Designing a minibinder for ribosome-binding factor A

The target, ribosome-binding factor A from Chloroflexota: MSKRTEKVADLIQEVLAEQIDRKLKHPDIANLMVSITRVDVTPDFGHAKIYVSILGDSLISAKAIDALIHSAPYLHRQLIQEIHLRRIPKLEFIEDRSMEEAEQLSTLFKSIESSINSKKEL

The starting binder, 94 residues long: SSREELYEPLKEILEGYVKLIKRHGYSLKILYEQALDVAKTIVKLFPDDKEIKRKVADLMKKVAEGLMNRPYLRRKFPELLDEIKSFIEEIESQ

Modelled complex:
Amino acid sequence: MSKRTEKVADLIQEVLAEQIDRKLKHPDIANLMVSITRVDVTPDFGHAKIYVSILGDSLISAKAIDALIHSAPYLHRQLIQEIHLRRIPKLEFIEDRSMEEAEQLSTLFKSIESSINSKKEL
Amino acid sequence: SSREELYEPLKEILEGYVKLIKRHGYSLKILYEQALDVAKTIVKLFPDDKEIKRKVADLMKKVAEGLMNRPYLRRKFPELLDEIKSFIEEIESQ
Repeated sequence: MSKRTEKVADLIQEVLAEQIDRKLKHPDIANLMVSITRVDVTPDFGHAKIYVSILGDSLISAKAIDALIHSAPYLHRQLIQEIHLRRIPKLEFIEDRSMEEAEQLSTLFKSIESSINSKKEL
Repeated sequence: SSREELYEPLKEILEGYVKLIKRHGYSLKILYEQALDVAKTIVKLFPDDKEIKRKVADLMKKVAEGLMNRPYLRRKFPELLDEIKSFIEEIESQ
């Protein structure tokens, strides 16, 4: 991504994260741990891929993704209000399971830490 | 069973965090904090091993680079990058 598209992607991520976390009242999103993990913007600013990680089982995740897709016109309007560009990209929401990978690493680290502390007591 | 046997698993965990940060463009503060915790644990276990410290510093430089590419996180948590850079400088000076 160019420097300009990276700046726009960052602005999109910031606005969307705030909207999803604090303002969007959809019942299938509200009170969920929803995280935007990556935003990719086309060079012509026509399209943006919004990678989203949701804490929950596959049913919870599927409902939340569908809710985000349904909320896309509202979210697009919020981007228009907050970002002063000639063109605001069309949003595509894509599920990202990176949070589960991070949890696997955290679990393994905590297991090793427990082993270290046990040896230290001996 | 010895302390030396803990280095490779811990290094692999730290490498896992680096991979997630680079591949997925992770924008979660906790990921950078967890990487730093693993790095600190390695250095605490091997405080006099300059080769291990150099390898840890190299990995944490990649973590710092990942965070530099995340202006949102840097604005919201401005001390996070400084903490990571200070850790790198400390272990490289030893």

The starting binder lays its first two helices along a target helix bearing Leu105, Leu108, Phe109, Ile112 and Ile116. The loop between them reaches target Thr37, Ser98 and Met99, while the fourth helix meets target Asp10 and Glu14. All structures and binding effects here are computed, not measured.

Each candidate is compared with the baseline, the best design so far. Replaced residues belong to the binder, and the partners they touch belong to the target.

1. What comes of methionine in place of His24, proline in place of Leu28 and phenylalanine in place of Ile30? In the loop, His24 rests on target Ser98 and Leu28 grazes Ser35 and Met99; Ile30, in helix 2, has no steady partner. Result: The trio is predicted to be helpful and becomes the baseline. All three new residues meet target Met99, with Met24 also touching Thr37 and Ser98, and Phe30 reaching Met33. A nonpolar cluster around Met99 may explain the gain, though no single replacement can be credited.

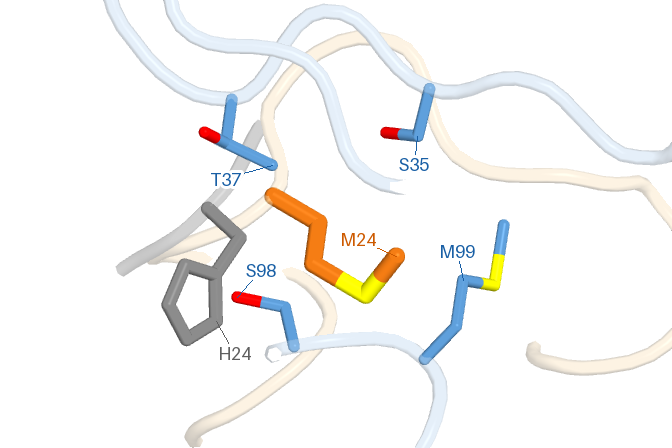
Methionine in place of His24 near target Thr37, Ser98 and Met99, with the old side chain gray, the new one orange and target residues blue. Each close-up shows one of several predicted models, with close polar atoms joined by dashes; the description keeps to bonds found in a majority of the models.

2. What about aspartate in place of Ser2 and tyrosine in place of Pro28? Ser2 brushes target Lys119, and Pro28 sits against Met99. Result: This pair is predicted to be harmful and is dropped. Asp2 forms a salt bridge with Lys119, and Tyr28 touches Thr37 and Met99, so the contacts do not explain the loss.

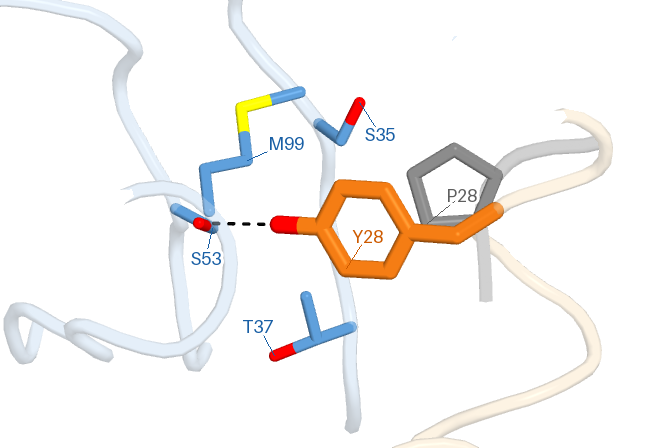
Tyrosine in place of Pro28, near target Thr37 and Met99.

3. How does the binder fare with methionine in place of Leu20 and valine in place of Leu31? Leu20, in helix 1, lies against target Glu101 and Ala102; Leu31, in helix 2, just reaches Ala102. Result: The baseline stays, as the replacements are predicted to be harmful. Both positions keep their partners, leaving the cause unclear.

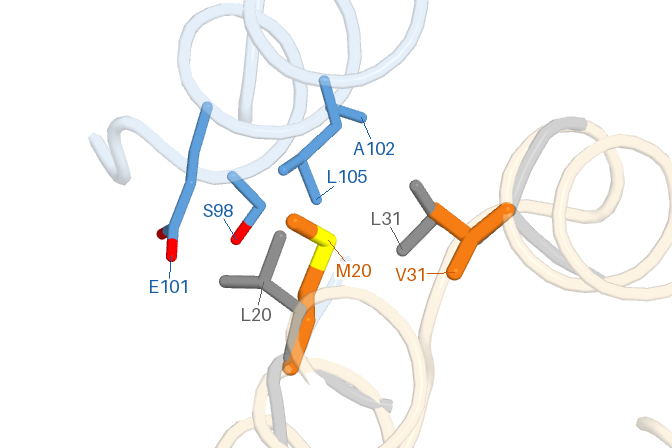
Methionine in place of Leu20 and valine in place of Leu31, near target Glu101 and Ala102.

4. What follows from tyrosine in place of Leu10 and valine in place of Thr41? From helices 1 and 2, both old residues press on target Phe109, and Leu10 also meets Ile112. Result: The change is predicted to be harmless but brings no gain, so it is not kept. Both still cover Phe109, which may be what matters. Tyr10 adds contact with Ile116 and a hydrogen bond to Glu113, to no evident benefit.

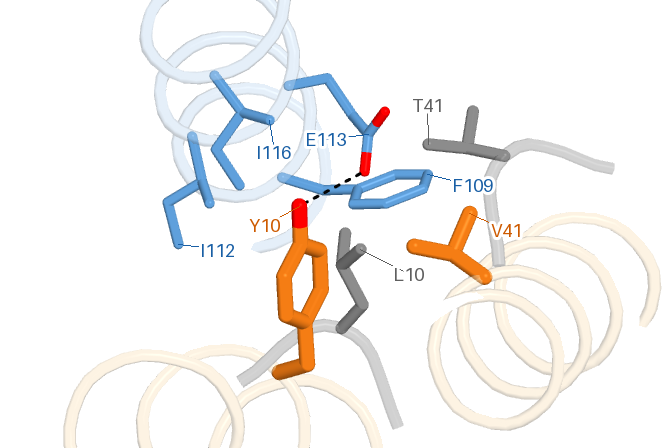
Tyrosine in place of Leu10 and valine in place of Thr41, near target Phe109 and Glu113.

5. What happens with lysine in place of Met24 and histidine in place of Arg75? Met24 touches target Thr37, Ser98 and Met99, while Arg75, in helix 4, pairs with Glu18 in the baseline. Result: The combination is predicted to be harmful and is discarded. The binder shifts, the salt bridge disappears, and Lys24 lies beside target Arg38. Repulsion between these positive charges and lost packing probably contribute.

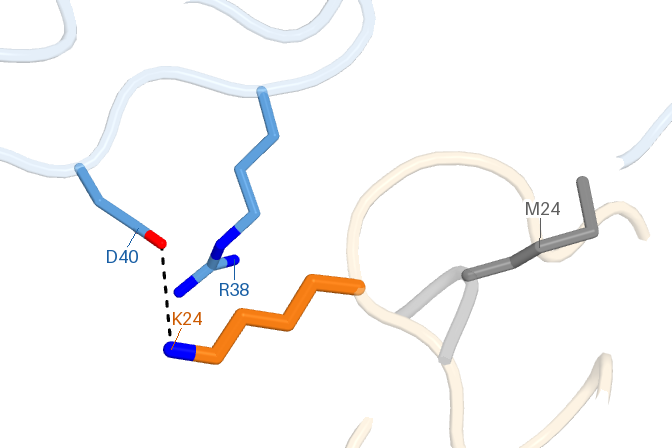
Lysine in place of Met24, near target Arg38 and Asp40.

6. What is the effect of tyrosine in place of Gly16 and serine in place of Leu20? On helix 1, Gly16 skims target Leu105, and Leu20 covers Glu101 and Ala102. Result: These replacements are predicted to be harmful, and the baseline holds. Tyr16 touches Leu105 and hydrogen-bonds to Glu101, but Ser20 has no lasting contact. A small polar side chain may leave leucine's space unfilled.

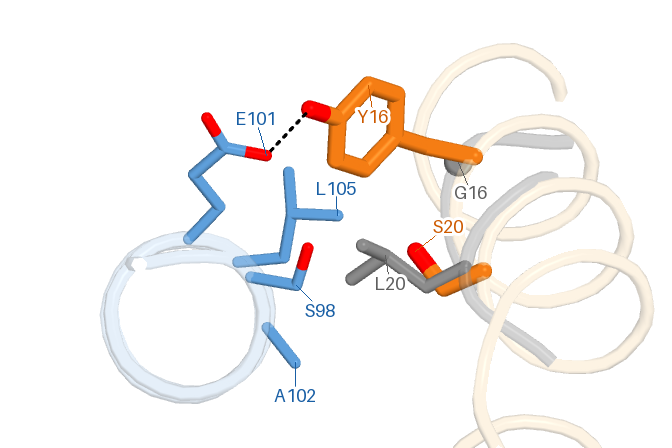
Tyrosine in place of Gly16 and serine in place of Leu20, near target Glu101, Ala102 and Leu105.

7. How do histidine in place of Tyr26 and asparagine in place of Lys76 fare? Loop residue Tyr26 touches target Gln13, Glu14 and Ala17, and its backbone bonds to Ser35; Lys76, in helix 4, forms a salt bridge with Asp21. Result: They are predicted to be harmless, with no advantage over the baseline, which stays. His26 hydrogen-bonds to Asp10 and pairs backbones with Thr37, while Asn76 has no partner. The changes may offset each other, or each may matter little.

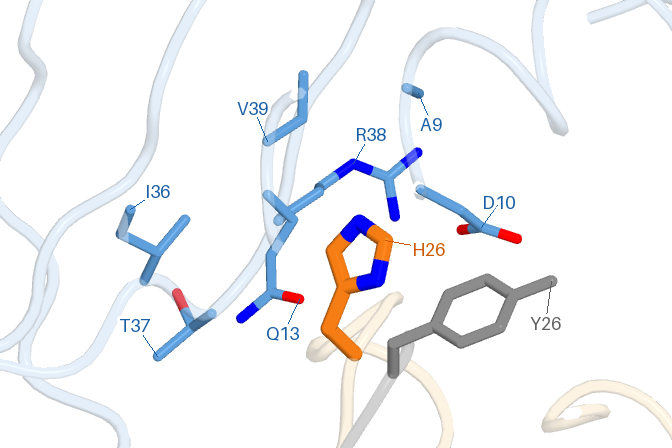
Histidine in place of Tyr26, near target Asp10, Gln13, Thr37 and Arg38.

8. What if lysine in place of Met24 comes with phenylalanine in place of Tyr72? Met24 lies on target Thr37, Ser98 and Met99; Tyr72, in helix 4, touches Glu18 and hydrogen-bonds to Asp21. Result: The pairing is predicted to be harmful and is set aside. Phe72, lacking the hydroxyl, makes no steady contact, and Lys24 again trades methionine's partners for Arg38. Lysine seems a poor fit, though neither candidate isolates it.

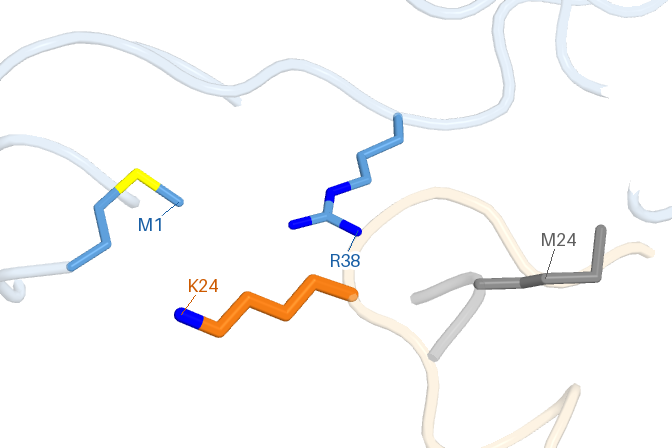
Lysine in place of Met24, near target Met1 and Arg38.

9. What do alanine in place of Ser2 and leucine in place of Thr41 do? Ser2 lightly touches target Lys119, and Thr41 leans on Phe109. Result: The effect is predicted to be neutral, so the baseline remains. Ala2 grazes Leu122, while Leu41 keeps Phe109 and adds Ile116. Position 41 appears to accept several side chains that reach the ring.

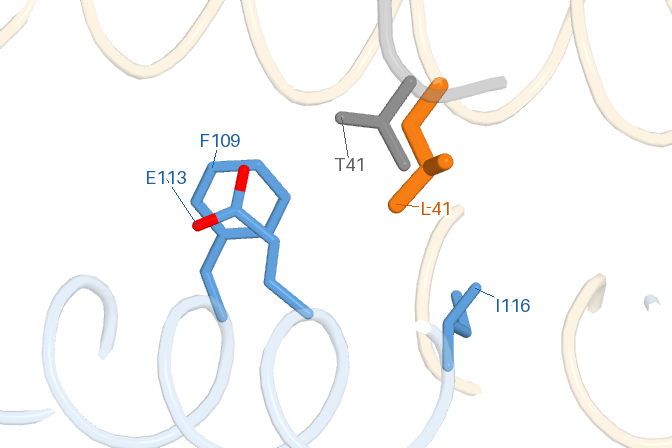
Leucine in place of Thr41, near target Phe109 and Ile116.

10. How about glutamine in place of Ser27 and glutamate in place of Gln34? Ser27, in the loop, has only faint contact with target Ser35, as does Gln34, in helix 2, with Ser106. Result: Together they are predicted to be harmful, and the candidate is dropped. Gln27 has no steady partner, while Glu34 hydrogen-bonds to Ser106. These contacts offer no clear reason for the decline.

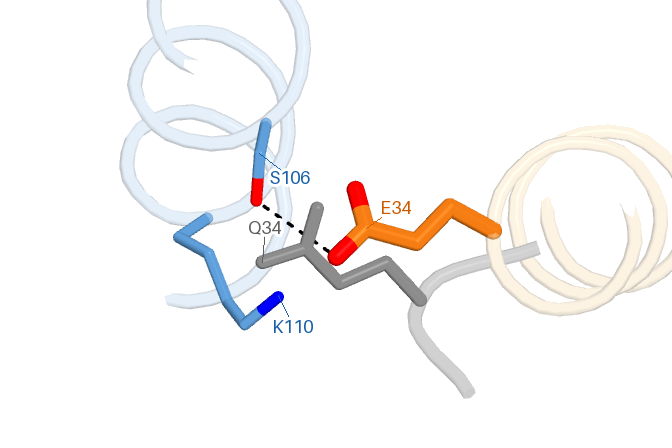
Glutamate in place of Gln34, near target Ser106 and Lys110.

11. What comes of phenylalanine in place of Tyr26, glutamate in place of Asp37 and methionine in place of Lys76? Tyr26 meets target Gln13, Glu14, Ala17 and Ser35; Asp37, in helix 2, touches Phe109; Lys76 pairs with Asp21. Result: The set is predicted to be harmless but no improvement, and is not adopted. Phe26 lies along target Thr37 to Val39, Glu37 retains Phe109, and Met76 loses the salt bridge. Neither that bridge nor the tyrosine hydroxyl seems essential here.

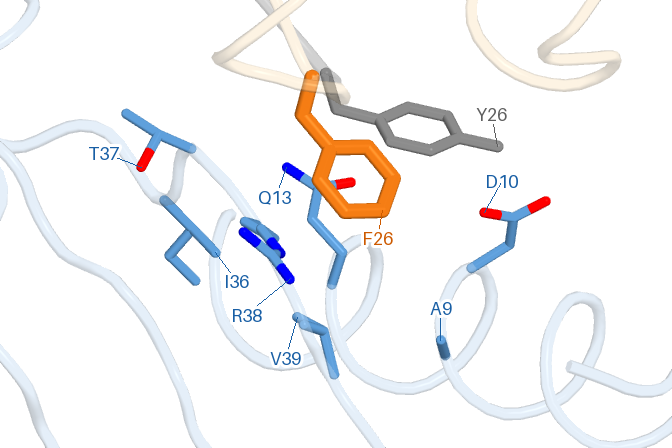
Phenylalanine in place of Tyr26, near target Gln13, Thr37, Arg38 and Val39.

12. What happens with isoleucine in place of Leu20, lysine in place of Arg23 and methionine in place of Lys76? Leu20 covers target Glu101 and Ala102, while Arg23, in helix 1, and Lys76 form salt bridges with Glu101 and Asp21, respectively. Result: The replacements are predicted to be harmless, roughly matching the baseline, which stays. Ile20 keeps leucine's partners, Lys23 pairs with Asp96, and Met76 has none. Conserving the chemistry at positions 20 and 23 probably limits the effect.

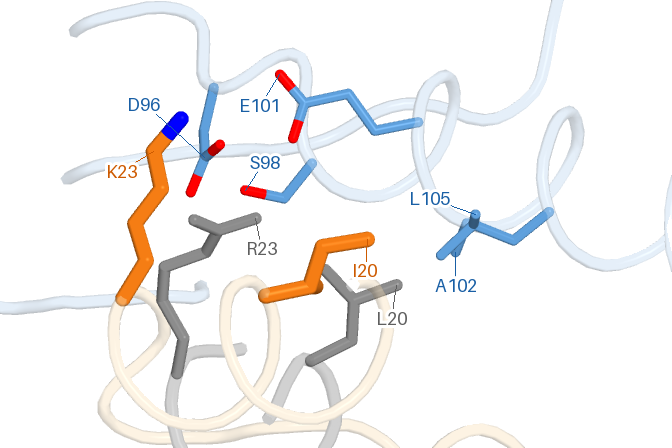
Isoleucine in place of Leu20 and lysine in place of Arg23, near target Asp96, Glu101 and Ala102.

13. What follows from phenylalanine in place of Met24, methionine in place of Phe30 and tyrosine in place of Lys76? Met24 and Phe30 share target Met99, and Lys76 pairs with Asp21. Result: This set is predicted to be harmful and goes no further. Phe24 keeps Thr37 and Ser98, Met30 merely brushes Met33, and Tyr76 hydrogen-bonds to Glu18. Two contacts with Met99 give way, which may account for the loss.

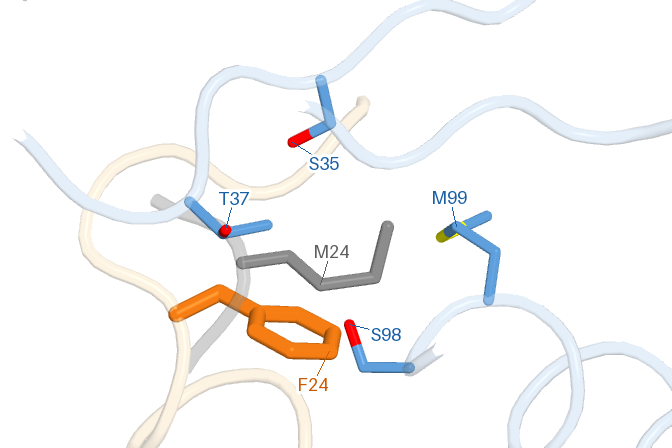
Phenylalanine in place of Met24, near target Thr37, Ser98 and Met99.

14. How does the binder fare with alanine in place of Gly25 and glutamate in place of Gln34? Gly25, in the loop, skims target Gln13 and Ile36, and Gln34 just reaches Ser106. Result: The pair is predicted to be helpful and becomes the baseline. Ala25 rests on target Arg38 and forms a backbone hydrogen bond with Thr37, and binder Tyr26 gains contact with both. Glu34 bonds to Ser106, as it does in candidate 10, hinting that the difference lies in the loop, which alanine may steady.

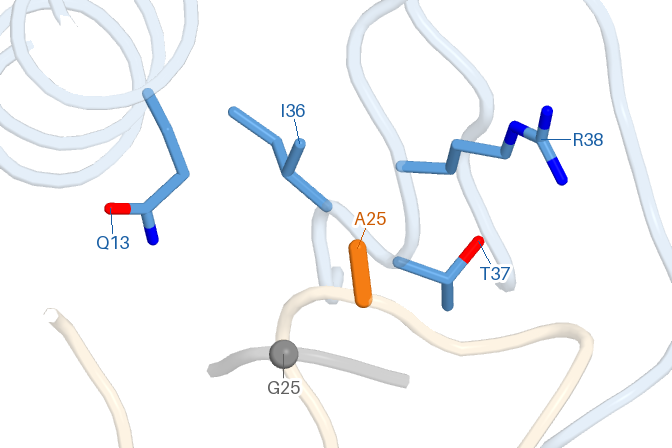
Alanine in place of Gly25, near target Thr37 and Arg38.

15. What about phenylalanine in place of Tyr17 and arginine in place of Lys44? Tyr17, in helix 1, presses on target Leu105 and hydrogen-bonds to the Ser106 backbone; Lys44, in helix 2, has no steady partner. Result: Both are carried forward, since together they are predicted to be helpful. Phe17 keeps Leu105 without the hydrogen bond, Arg44 stays unengaged, and binder Glu34 settles against Ser106. Removing the hydroxyl may make room there, but the two replacements cannot be separated.

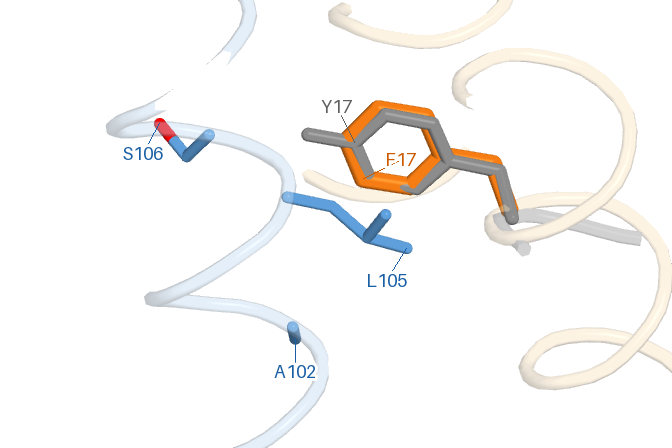
Phenylalanine in place of Tyr17, near target Leu105 and Ser106.

16. What is the effect of asparagine in place of both Arg23 and Asp37, with histidine in place of Arg75? Arg23 bonds to target Ser98 and Glu101, Asp37 touches Phe109, and Arg75 now has no partner. Result: The trio is predicted to be harmful and is not kept. Asn37 still meets Phe109, but Asn23 and His75 make no steady contact. Short, neutral asparagine cannot supply Arg23's salt bridge, a likely cause.

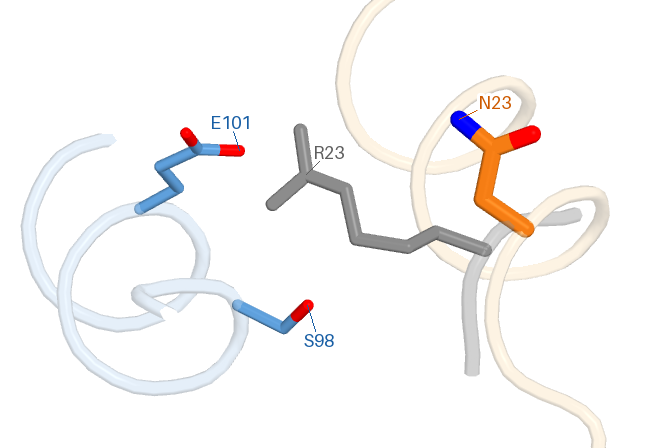
Asparagine in place of Arg23, near target Ser98 and Glu101.

The best design is candidate 15, which also carries the replacements from candidates 1 and 14. It is predicted to be far better than the start, with a confidently modelled interface.

Its sequence: SSREELYEPLKEILEGFVKLIKRMAYSPKFLYEEALDVAKTIVRLFPDDKEIKRKVADLMKKVAEGLMNRPYLRRKFPELLDEIKSFIEEIESQ

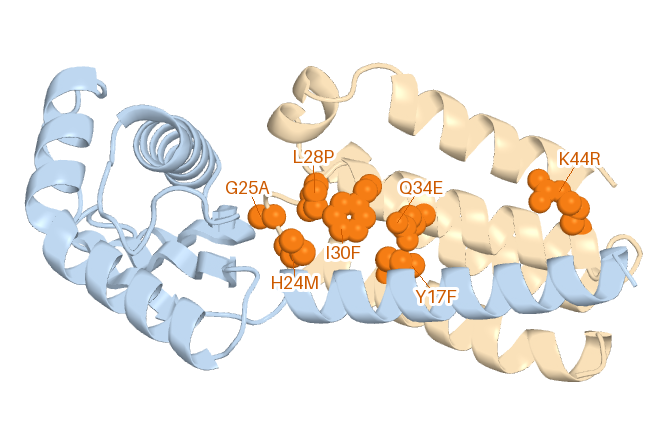
The final complex, with the target pale blue, the binder pale orange and side chains that differ from the start as orange spheres.

What does this target want from a binder? The predictions favor a nonpolar face along the target helix from Leu105 to Ile116, supplied by binder Leu6, Leu10, Ile13, Phe17, Val38 and Leu45, with threonine, valine or leucine at position 41. Nearby they favor leucine or isoleucine at 20, a long positive side chain at 23, and Met24, Pro28 and Phe30 around target Ser98 and Met99. Binder Ala25 and an aromatic ring at 26 suit the target strand at Thr37, while Glu34 supplies a hydrogen bond to Ser106.

The predictions disfavor lysine at binder position 24, beside target Arg38, as well as short polar residues at 20 or 23 and reduced packing around target Met99. Because the replacements come in groups, these preferences are inferences, and an added hydrogen bond or salt bridge does not by itself ensure better predicted binding.